Reshaping a nanobody against an ASCH domain protein

The target, an ASCH domain-containing protein from Desulfurella: MIAKENLKTIICQKAQDLEVGQYLDIRSYKRNRSVLLVRLQDSYRLIENGFRKLDINLDFDGLKAILKIIERIEFPRSHTIRIYKMDNFDETKMNLKRKKL

The starting binder, a nanobody: QVQLQESGGGSVQAGGSLTLSCAASGYNLRTVLSGWFRQAPGKENEGVAAIIVEDGAPTYADSVKGRFTISRDNAKDTVYLRMNSLKPEDTAIYYCASFRRPRDSDPARAYWGQGTQVTVSS

Folding the sequences together gives this model.
Amino acid sequence: MIAKENLKTIICQKAQDLEVGQYLDIRSYKRNRSVLLVRLQDSYRLIENGFRKLDINLDFDGLKAILKIIERIEFPRSHTIRIYKMDNFDETKMNLKRKKL
Amino acid sequence: QVQLQESGGGSVQAGGSLTLSCAASGYNLRTVLSGWFRQAPGKENEGVAAIIVEDGAPTYADSVKGRFTISRDNAKDTVYLRMNSLKPEDTAIYYCASFRRPRDSDPARAYWGQGTQVTVSS
């Protein structure tokens, strides 16, 4: 679990360690909102599926810039945030663990 | 070729107002999110405000809430930042960003303007 004020730094660090096809699954404590960050060959695909529905391809500088905004939209209170490193992204992964409600 | 053209920067005294605008030109791409970012000397690039085109929902940095308003004219593909009650701490180069989809099936990509200087003197 990660304190929210360190979120940008930790996500950027973990994003650089991803291999192509790996992704981060970033969720609120209740796991009802998700942000996925997929490593592509020369970029990242950011998928926001919570309060808003976004699907954005960004280079690393764009990622650093948008993370502060994503934090406000999807994790508006000061909480611990869950980050999972995952293998083998595909479209079926977008709805894991948030399907039931 | 896509270009973002910023305007409206300049110098004002503390308490003043400025409105920035950023027009996208070039081929008709679908903008999904527009935003304003700023960089003060010696500091990291900071997100100031963003607006999602589909629902018009704005978000703001805490430091500007209640003072700044982001809006968008979808017909002109232009995003605005109305800045009121400016403080010396707002002094920075302001960049607009447009996250645009080349085709409906593609992820959006980030496009950046060249920046416009805002200077707030006490």
């Amino acid at each position: 679990m990660i304190a929210k004020e360190n979120l940008k730094t930790i996500i950027c660090q973990k994003a650089q360690d991803l291999e192509v096809g790996q992704y981060l699954d970033i969720r609120s404590y209740k796991r009802n909102r998700s942000v996925l960050l997929v490593r592509l060959q020369d970029s990242y695909r950011l998928i926001e599926n919570g309060f808003r529905k976004l699907d954005i391809n960004l280079d690393f500088d764009g990622l650093k810039a948008i993370l502060k905004i994503i934090e406000r939209i999807e994790f508006p209170r000061s909480h611990t945030i869950r980050i999972y490193k995952m293998d083998n992204f595909d479209e079926t992964k977008m709805n894991l663990k948030r399907k039931k409600l | 070729q896509v270009q973002l053209q910023e305007s409206g920067g300049g110098s004002v005294q503390a308490g003043g107002s400025l409105t920035l605008s950023c027009a996208a030109s070039g081929y008709n791409l679908r903008t999904v999110l527009s935003g304003w970012f700023r960089q003060a000397p010696g500091k990291e690039n900071e997100g100031v405000a963003a607006i999602i085109v589909e629902d018009g929902a704005p978000t703001y940095a805490d430091s500007v809430k209640g003072r700044f308003t982001i809006s968008r004219d979808n017909a002109k593909d232009t995003v605005y930042l109305r800045m009121n009650s400016l403080k010396p701490e707002d002094t920075a180069i302001y960049y607009c960003a447009s996250f645009r989809r080349p085709r409906d099936s593609d992820p959006a990509r980030a496009y950046w303007g060249q920046g416009t200087q805002v200077t707030v003197s006490s």

Residues are numbered sequentially along each chain, without an antibody scheme. The site spans a target helix bearing G62, A65, I66, I69 and I73, and neighboring strand and loop residues including R52, L54, I56 and N57. At the start, the binder's F37, A50, T59 and F99 lie against the helix, while its I52, P107 and A108 meet the stretch beside it.

All structures are predicted, and every verdict on binding is computed from them rather than measured. Each mutant is made from the best binder so far, the incumbent, and compared with it.

L33→G is predicted to be harmful. This CDR1 leucine only grazes the target's L54 and I66, yet without it the model finds no reliable pose. Glycine removes the side chain and frees the backbone, so the loop may lose its shape.

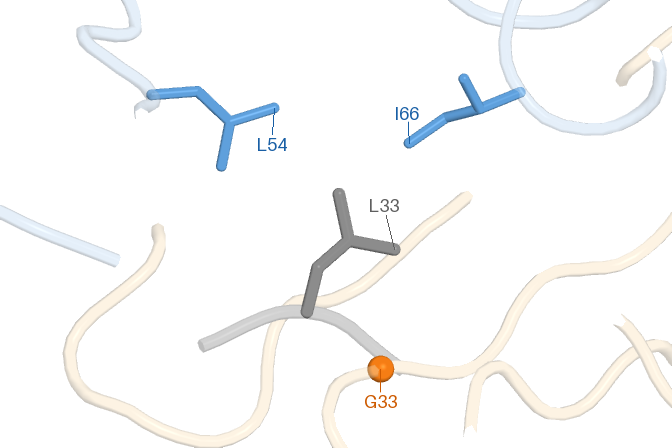
L33→G near target L54 and I66, with the old side chain gray, the new residue orange and the target's residues blue. These views use one predicted model apiece and draw its polar contacts as dashes; the description keeps to bonds found in a majority of the models.

A57→R + A108→H + A110→V is predicted to bind better and becomes the incumbent. In CDR2, R57 reaches the target's R52, where alanine had no steady contact. In CDR3, H108 keeps the backbone hydrogen bond to target N57, adds bonds to the backbone of N57 and D59, and packs against I56. V110 covers the target's G62 and A65. All three make new contacts, so none can be credited alone.

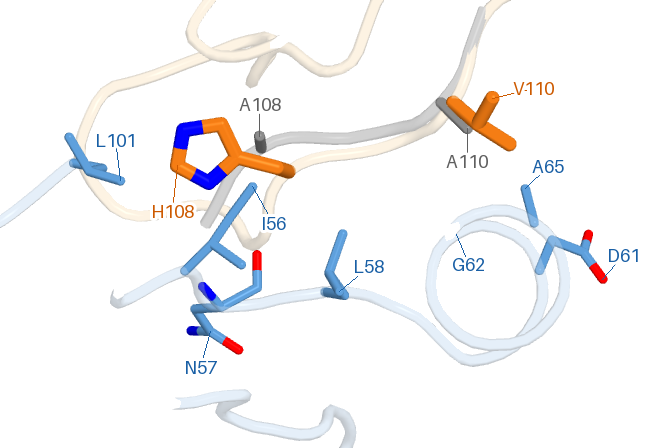
A108→H + A110→V near target I56, N57, G62 and A65, with the old binder laid onto the new pose.

V32→I + F99→Q is much less likely to bind, by the model, and cannot be placed with confidence. V32 in CDR1 rests on target I56 and L101, and F99 in CDR3 on L58, G62, A65 and I66. A polar amide probably suits that nonpolar patch poorly, though the larger isoleucine may also interfere.

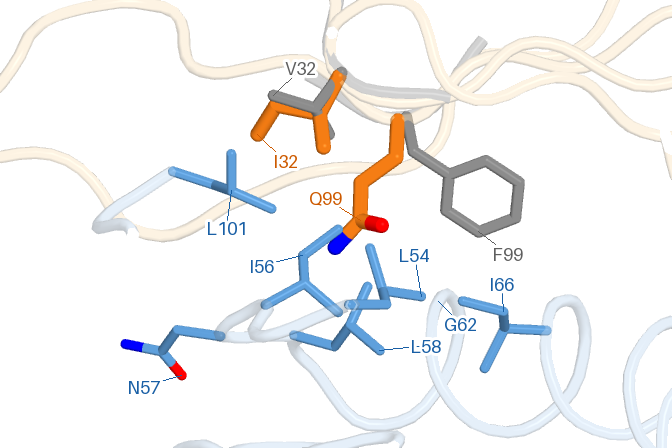
V32→I + F99→Q laid onto the incumbent's pose, near target I56, L58, I66 and L101.

F99→Y alone is predicted to be very harmful, again leaving no convincing pose. Tyrosine adds only a hydroxyl, which suggests that the patch has no room or no partner for a polar tip.

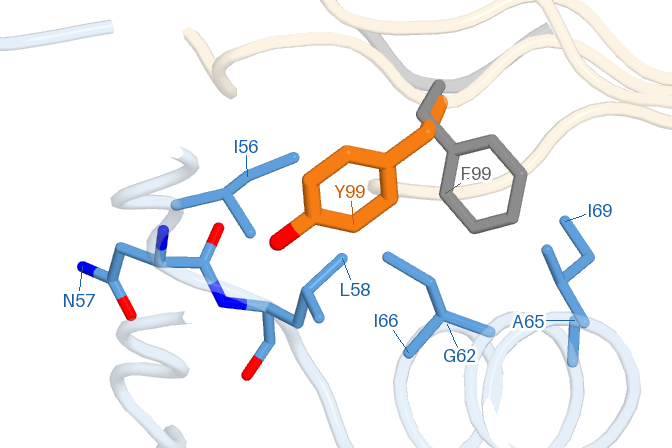
F99→Y laid onto the incumbent's pose, near target L58, G62, A65 and I66.

T59→D + F99→L + R101→Y is predicted to bind far worse, and its pose is uncertain. It puts a charge where the binder met target I73, removes the ring at 99, and replaces an arginine that hydrogen-bonds to the backbone of target L101. Any of these could be responsible.

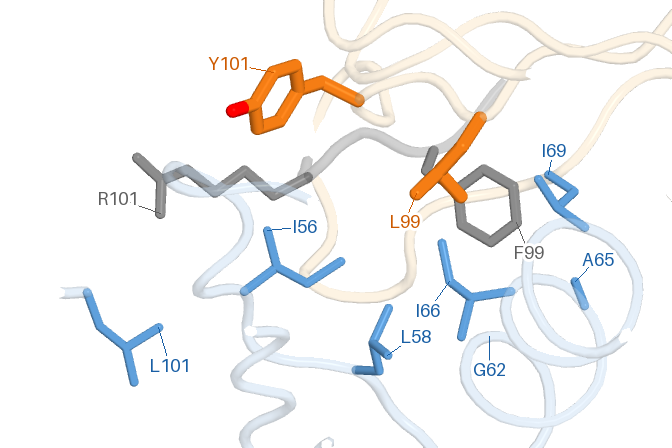
F99→L + R101→Y near target L58, I66 and L101.

With F99→T, binding is far less likely, by the model, and no dependable pose emerges. Small, partly polar threonine presumably cannot span the surface from target L58 to I66.

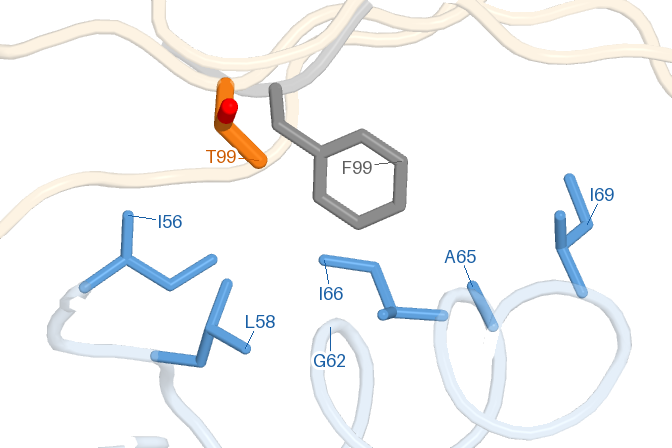
F99→T near target L58, G62, A65 and I66.

I52→Y + P107→W is predicted to be helpful and takes over as incumbent. In CDR2, isoleucine touched target L54, whereas tyrosine lies against E48, R52 and I73 and hydrogen-bonds to E48, a plausible fit for a surface that is part charged and part nonpolar. W107 in CDR3 keeps proline's contacts with target S43 and N57 but not L58. The pair gains even though the binder's H108 loses the hydrogen bonds it had added.

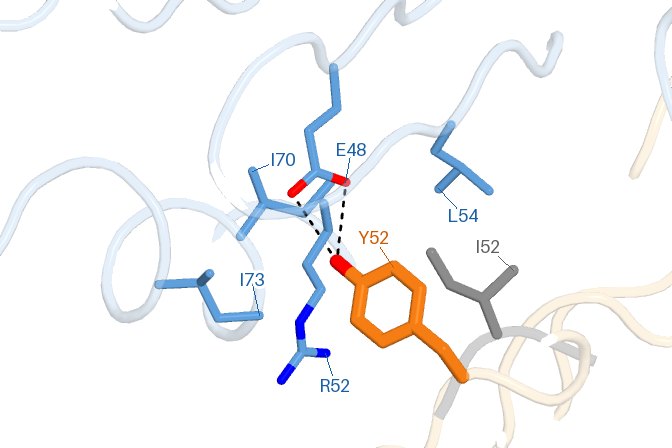
I52→Y near target E48, R52, L54 and I73.

L33→I is predicted to improve binding and is carried forward. Leucine by now touches target I66 and I69, and isoleucine only I66, but the binder's F99 picks up I69 and its R57 gains a backbone hydrogen bond to target R52. The branched side chain may help by letting other residues settle.

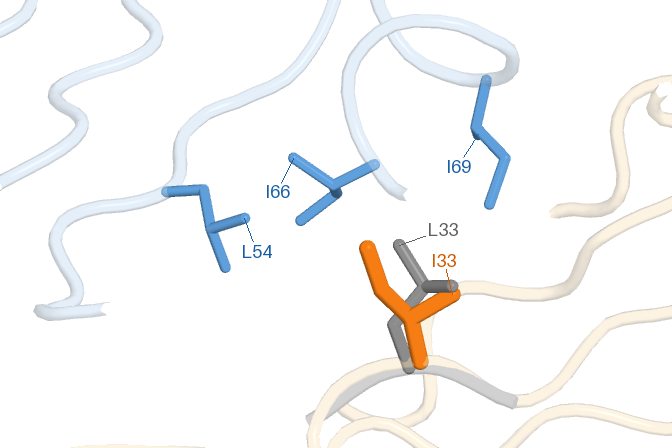
L33→I near target L54, I66 and I69.

The model finds F99→D + R101→V + D106→S much less likely to bind and offers no trustworthy pose. The binder's D106 only skims target N57 and K100, but R101 had a hydrogen bond to lose, and aspartate at 99 would press a charge against the nonpolar helix face, probably at considerable cost.

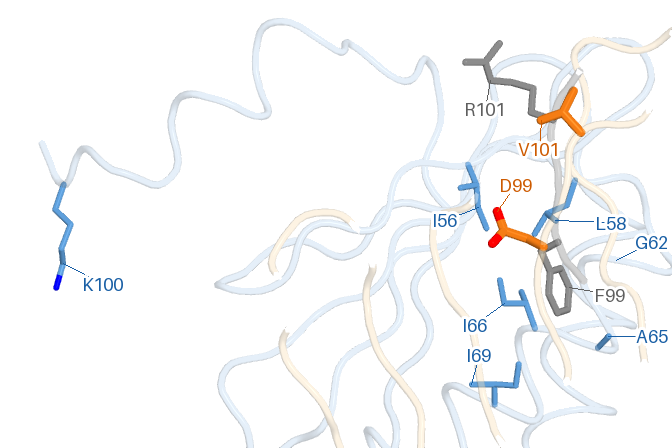
F99→D + R101→V near target G62, I66, I69 and K100.

Y52→I + H108→A is predicted to bind far worse. Isoleucine still touches target R52 and I73 but loses E48, while alanine keeps the backbone bond to N57 but loses I56. A new salt bridge from binder D55 to target R52 does not compensate. At least one of the two ring side chains evidently matters.

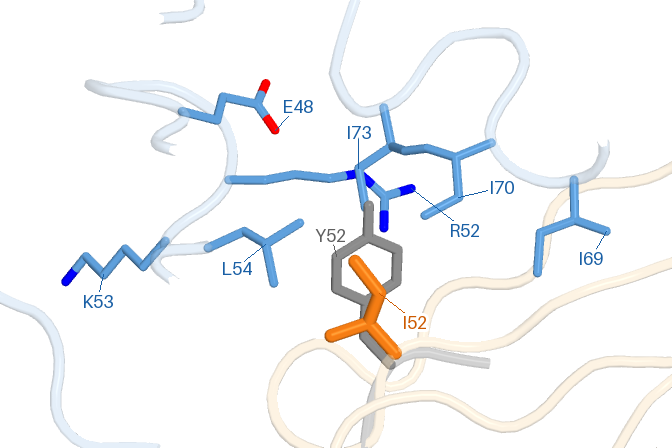
Y52→I near target E48, R52 and I73.

F99→T, on the present incumbent, is predicted to be harmful. This time a pose is obtained: threonine merely brushes target I56, L58 and I66, where phenylalanine covered G62, A65, I66 and I69. That supports the idea that threonine is too small.

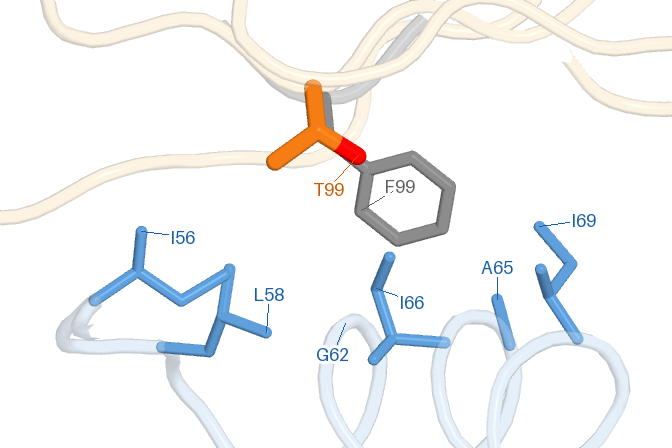
F99→T near target G62, A65, I66 and I69.

R101→I + V110→L makes binding less likely, by the model. Isoleucine cannot supply arginine's hydrogen bond to target L101, and leucine touches just G62, as valine did. The binder's V32 also slips off target I56, and its F99 trades I69 for L58.

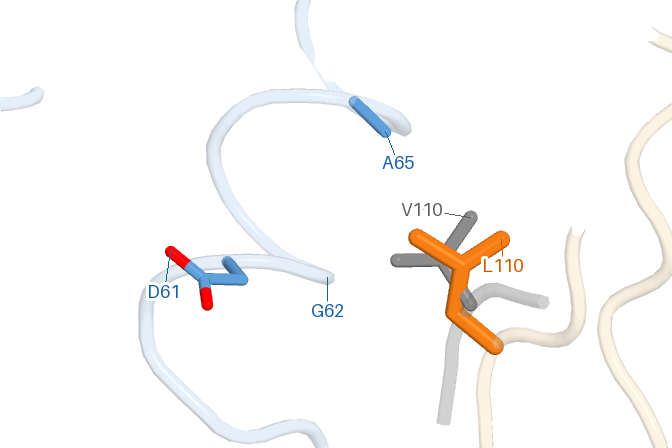
V110→L near target D61, G62 and A65.

R30→I is predicted to be harmless, with no clear gain, so the incumbent stays. This CDR1 arginine leans on target L101, which isoleucine hardly reaches. That contact appears dispensable, or is offset as the binder's I33 and Y52 pick up target L54.

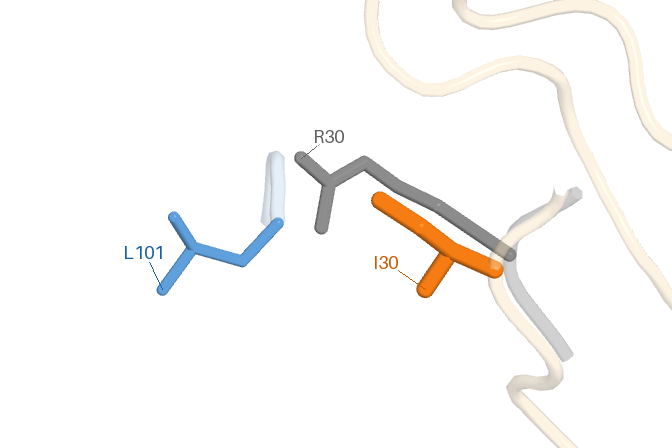
R30→I beside target L101.

For T59→M + V110→L, the prediction is much worse binding, without a credible pose. Both changes enlarge residues facing the target helix, at I73 and G62 respectively, so crowding is a possible cause.

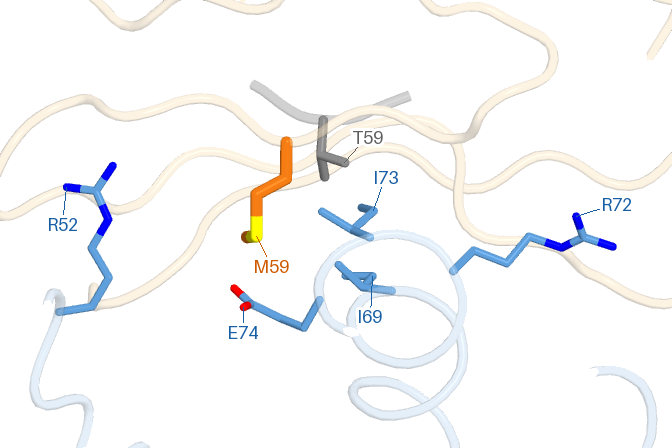
T59→M near target I69, R72 and I73.

V110→R is predicted to bind worse. Arginine touches target A65 instead of G62, while the binder's V32 loses I56, F99 loses I69 and R101 loses its hydrogen bond. A long, charged side chain here seems to disturb the surrounding fit.

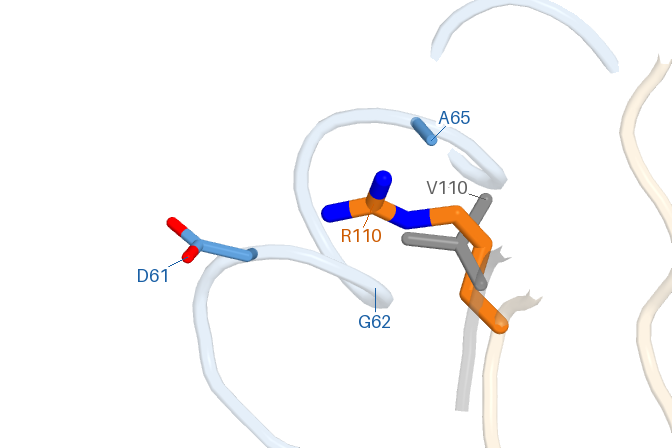
V110→R near target D61, G62 and A65.

Y52→F + F99→M is predicted to be very harmful, and the model cannot settle on a pose. Phenylalanine lacks the hydroxyl that bonds to target E48, and methionine puts a flexible chain on the helix in place of a flat ring. Their effects cannot be separated.

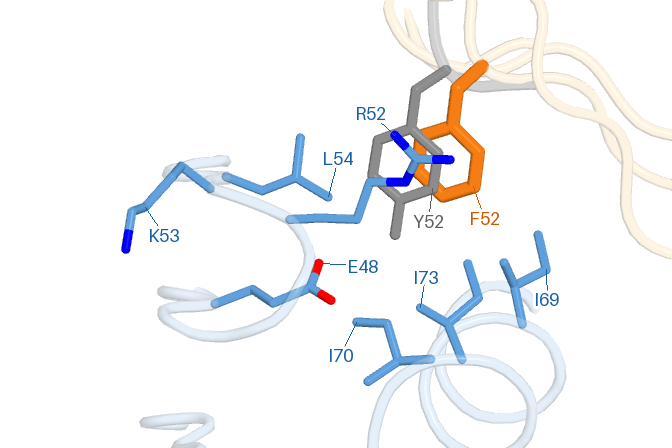
Y52→F near target E48, R52 and I73.

V32→I + I33→F + V110→A is far less likely to bind, by the model. I32 meets target L54 instead of I56, F33 spreads over L54, I66 and I69, and A110 gives up G62. The pose shifts, and the binder's framework residues F37, N45 and G47 lose contacts with target K68 and R72. Extra bulk in CDR1 may be levering the binder out of position.

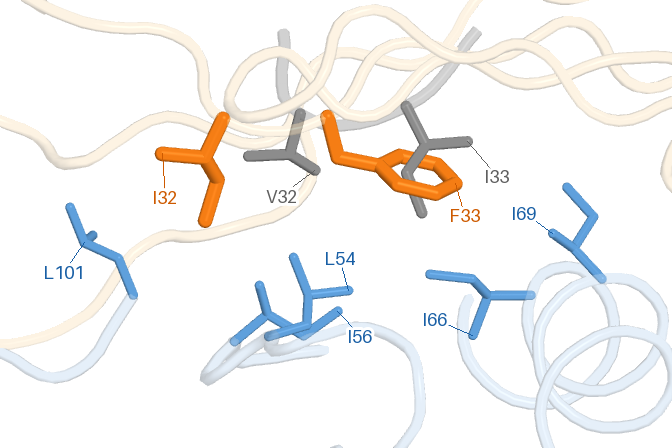
V32→I + I33→F near target L54, I56, I66 and I69.

T59→A + W107→Q is predicted to bind better and replaces the incumbent. Alanine keeps threonine's contact with target I73. Tryptophan lay on the target's polar D42, S43 and N57, whereas glutamine only grazes S43, N57 and D59. Binder R57 also loses its backbone bond to target R52, so the contacts do not explain the gain.

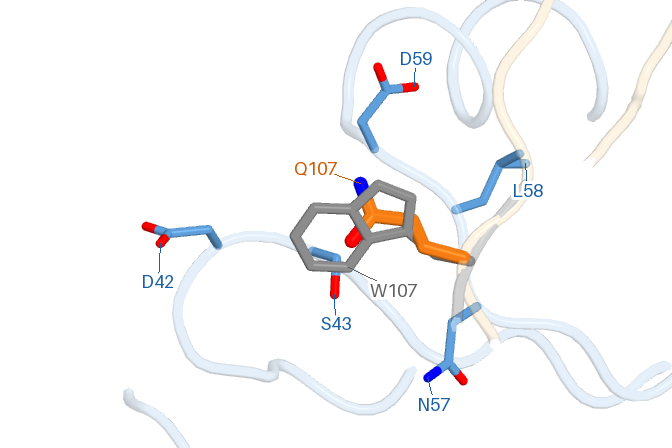
W107→Q near target D42, S43, N57 and D59.

This mutant is the best overall, predicted with a confident interface to bind far better than the start. It carries L33→I + I52→Y + A57→R + T59→A + P107→Q + A108→H + A110→V.

Its sequence: QVQLQESGGGSVQAGGSLTLSCAASGYNLRTVISGWFRQAPGKENEGVAAIYVEDGRPAYADSVKGRFTISRDNAKDTVYLRMNSLKPEDTAIYYCASFRRPRDSDQHRVYWGQGTQVTVSS

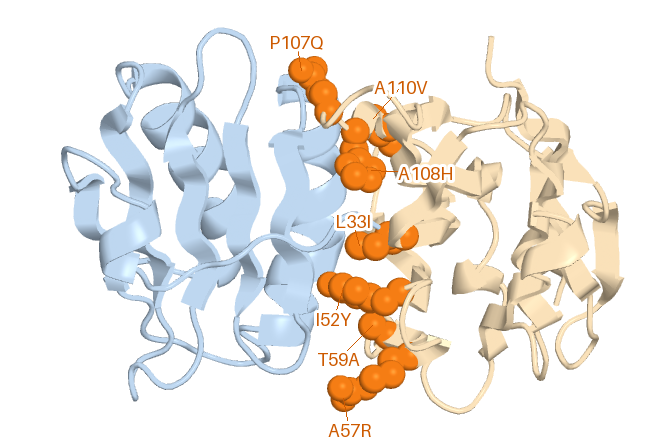
The final complex, with the target pale blue, the binder pale orange and the side chains that differ from the start as orange spheres.

The predictions favor a binder that covers the nonpolar face of the target helix, G62, A65, I66 and I69, with phenylalanine at 99. Every mutant that replaces it fares worse, even one that only adds a hydroxyl. Around it they favor compact nonpolar residues, V32, I33, A59 and V110, alongside framework F37. Glycine at 33 and arginine at 110 are disfavored, as are the combinations that add bulk at 32, 33, 59 or 110.

Beside the helix, the favored binder pairs packing with hydrogen bonds: Y52 with target E48 and R52, H108 with target I56 and N57, and R101 with the backbone of target L101. These three are changed only in company, so their individual worth is less certain. Position 30 tolerates isoleucine, and position 107 does not appear to need a large ring.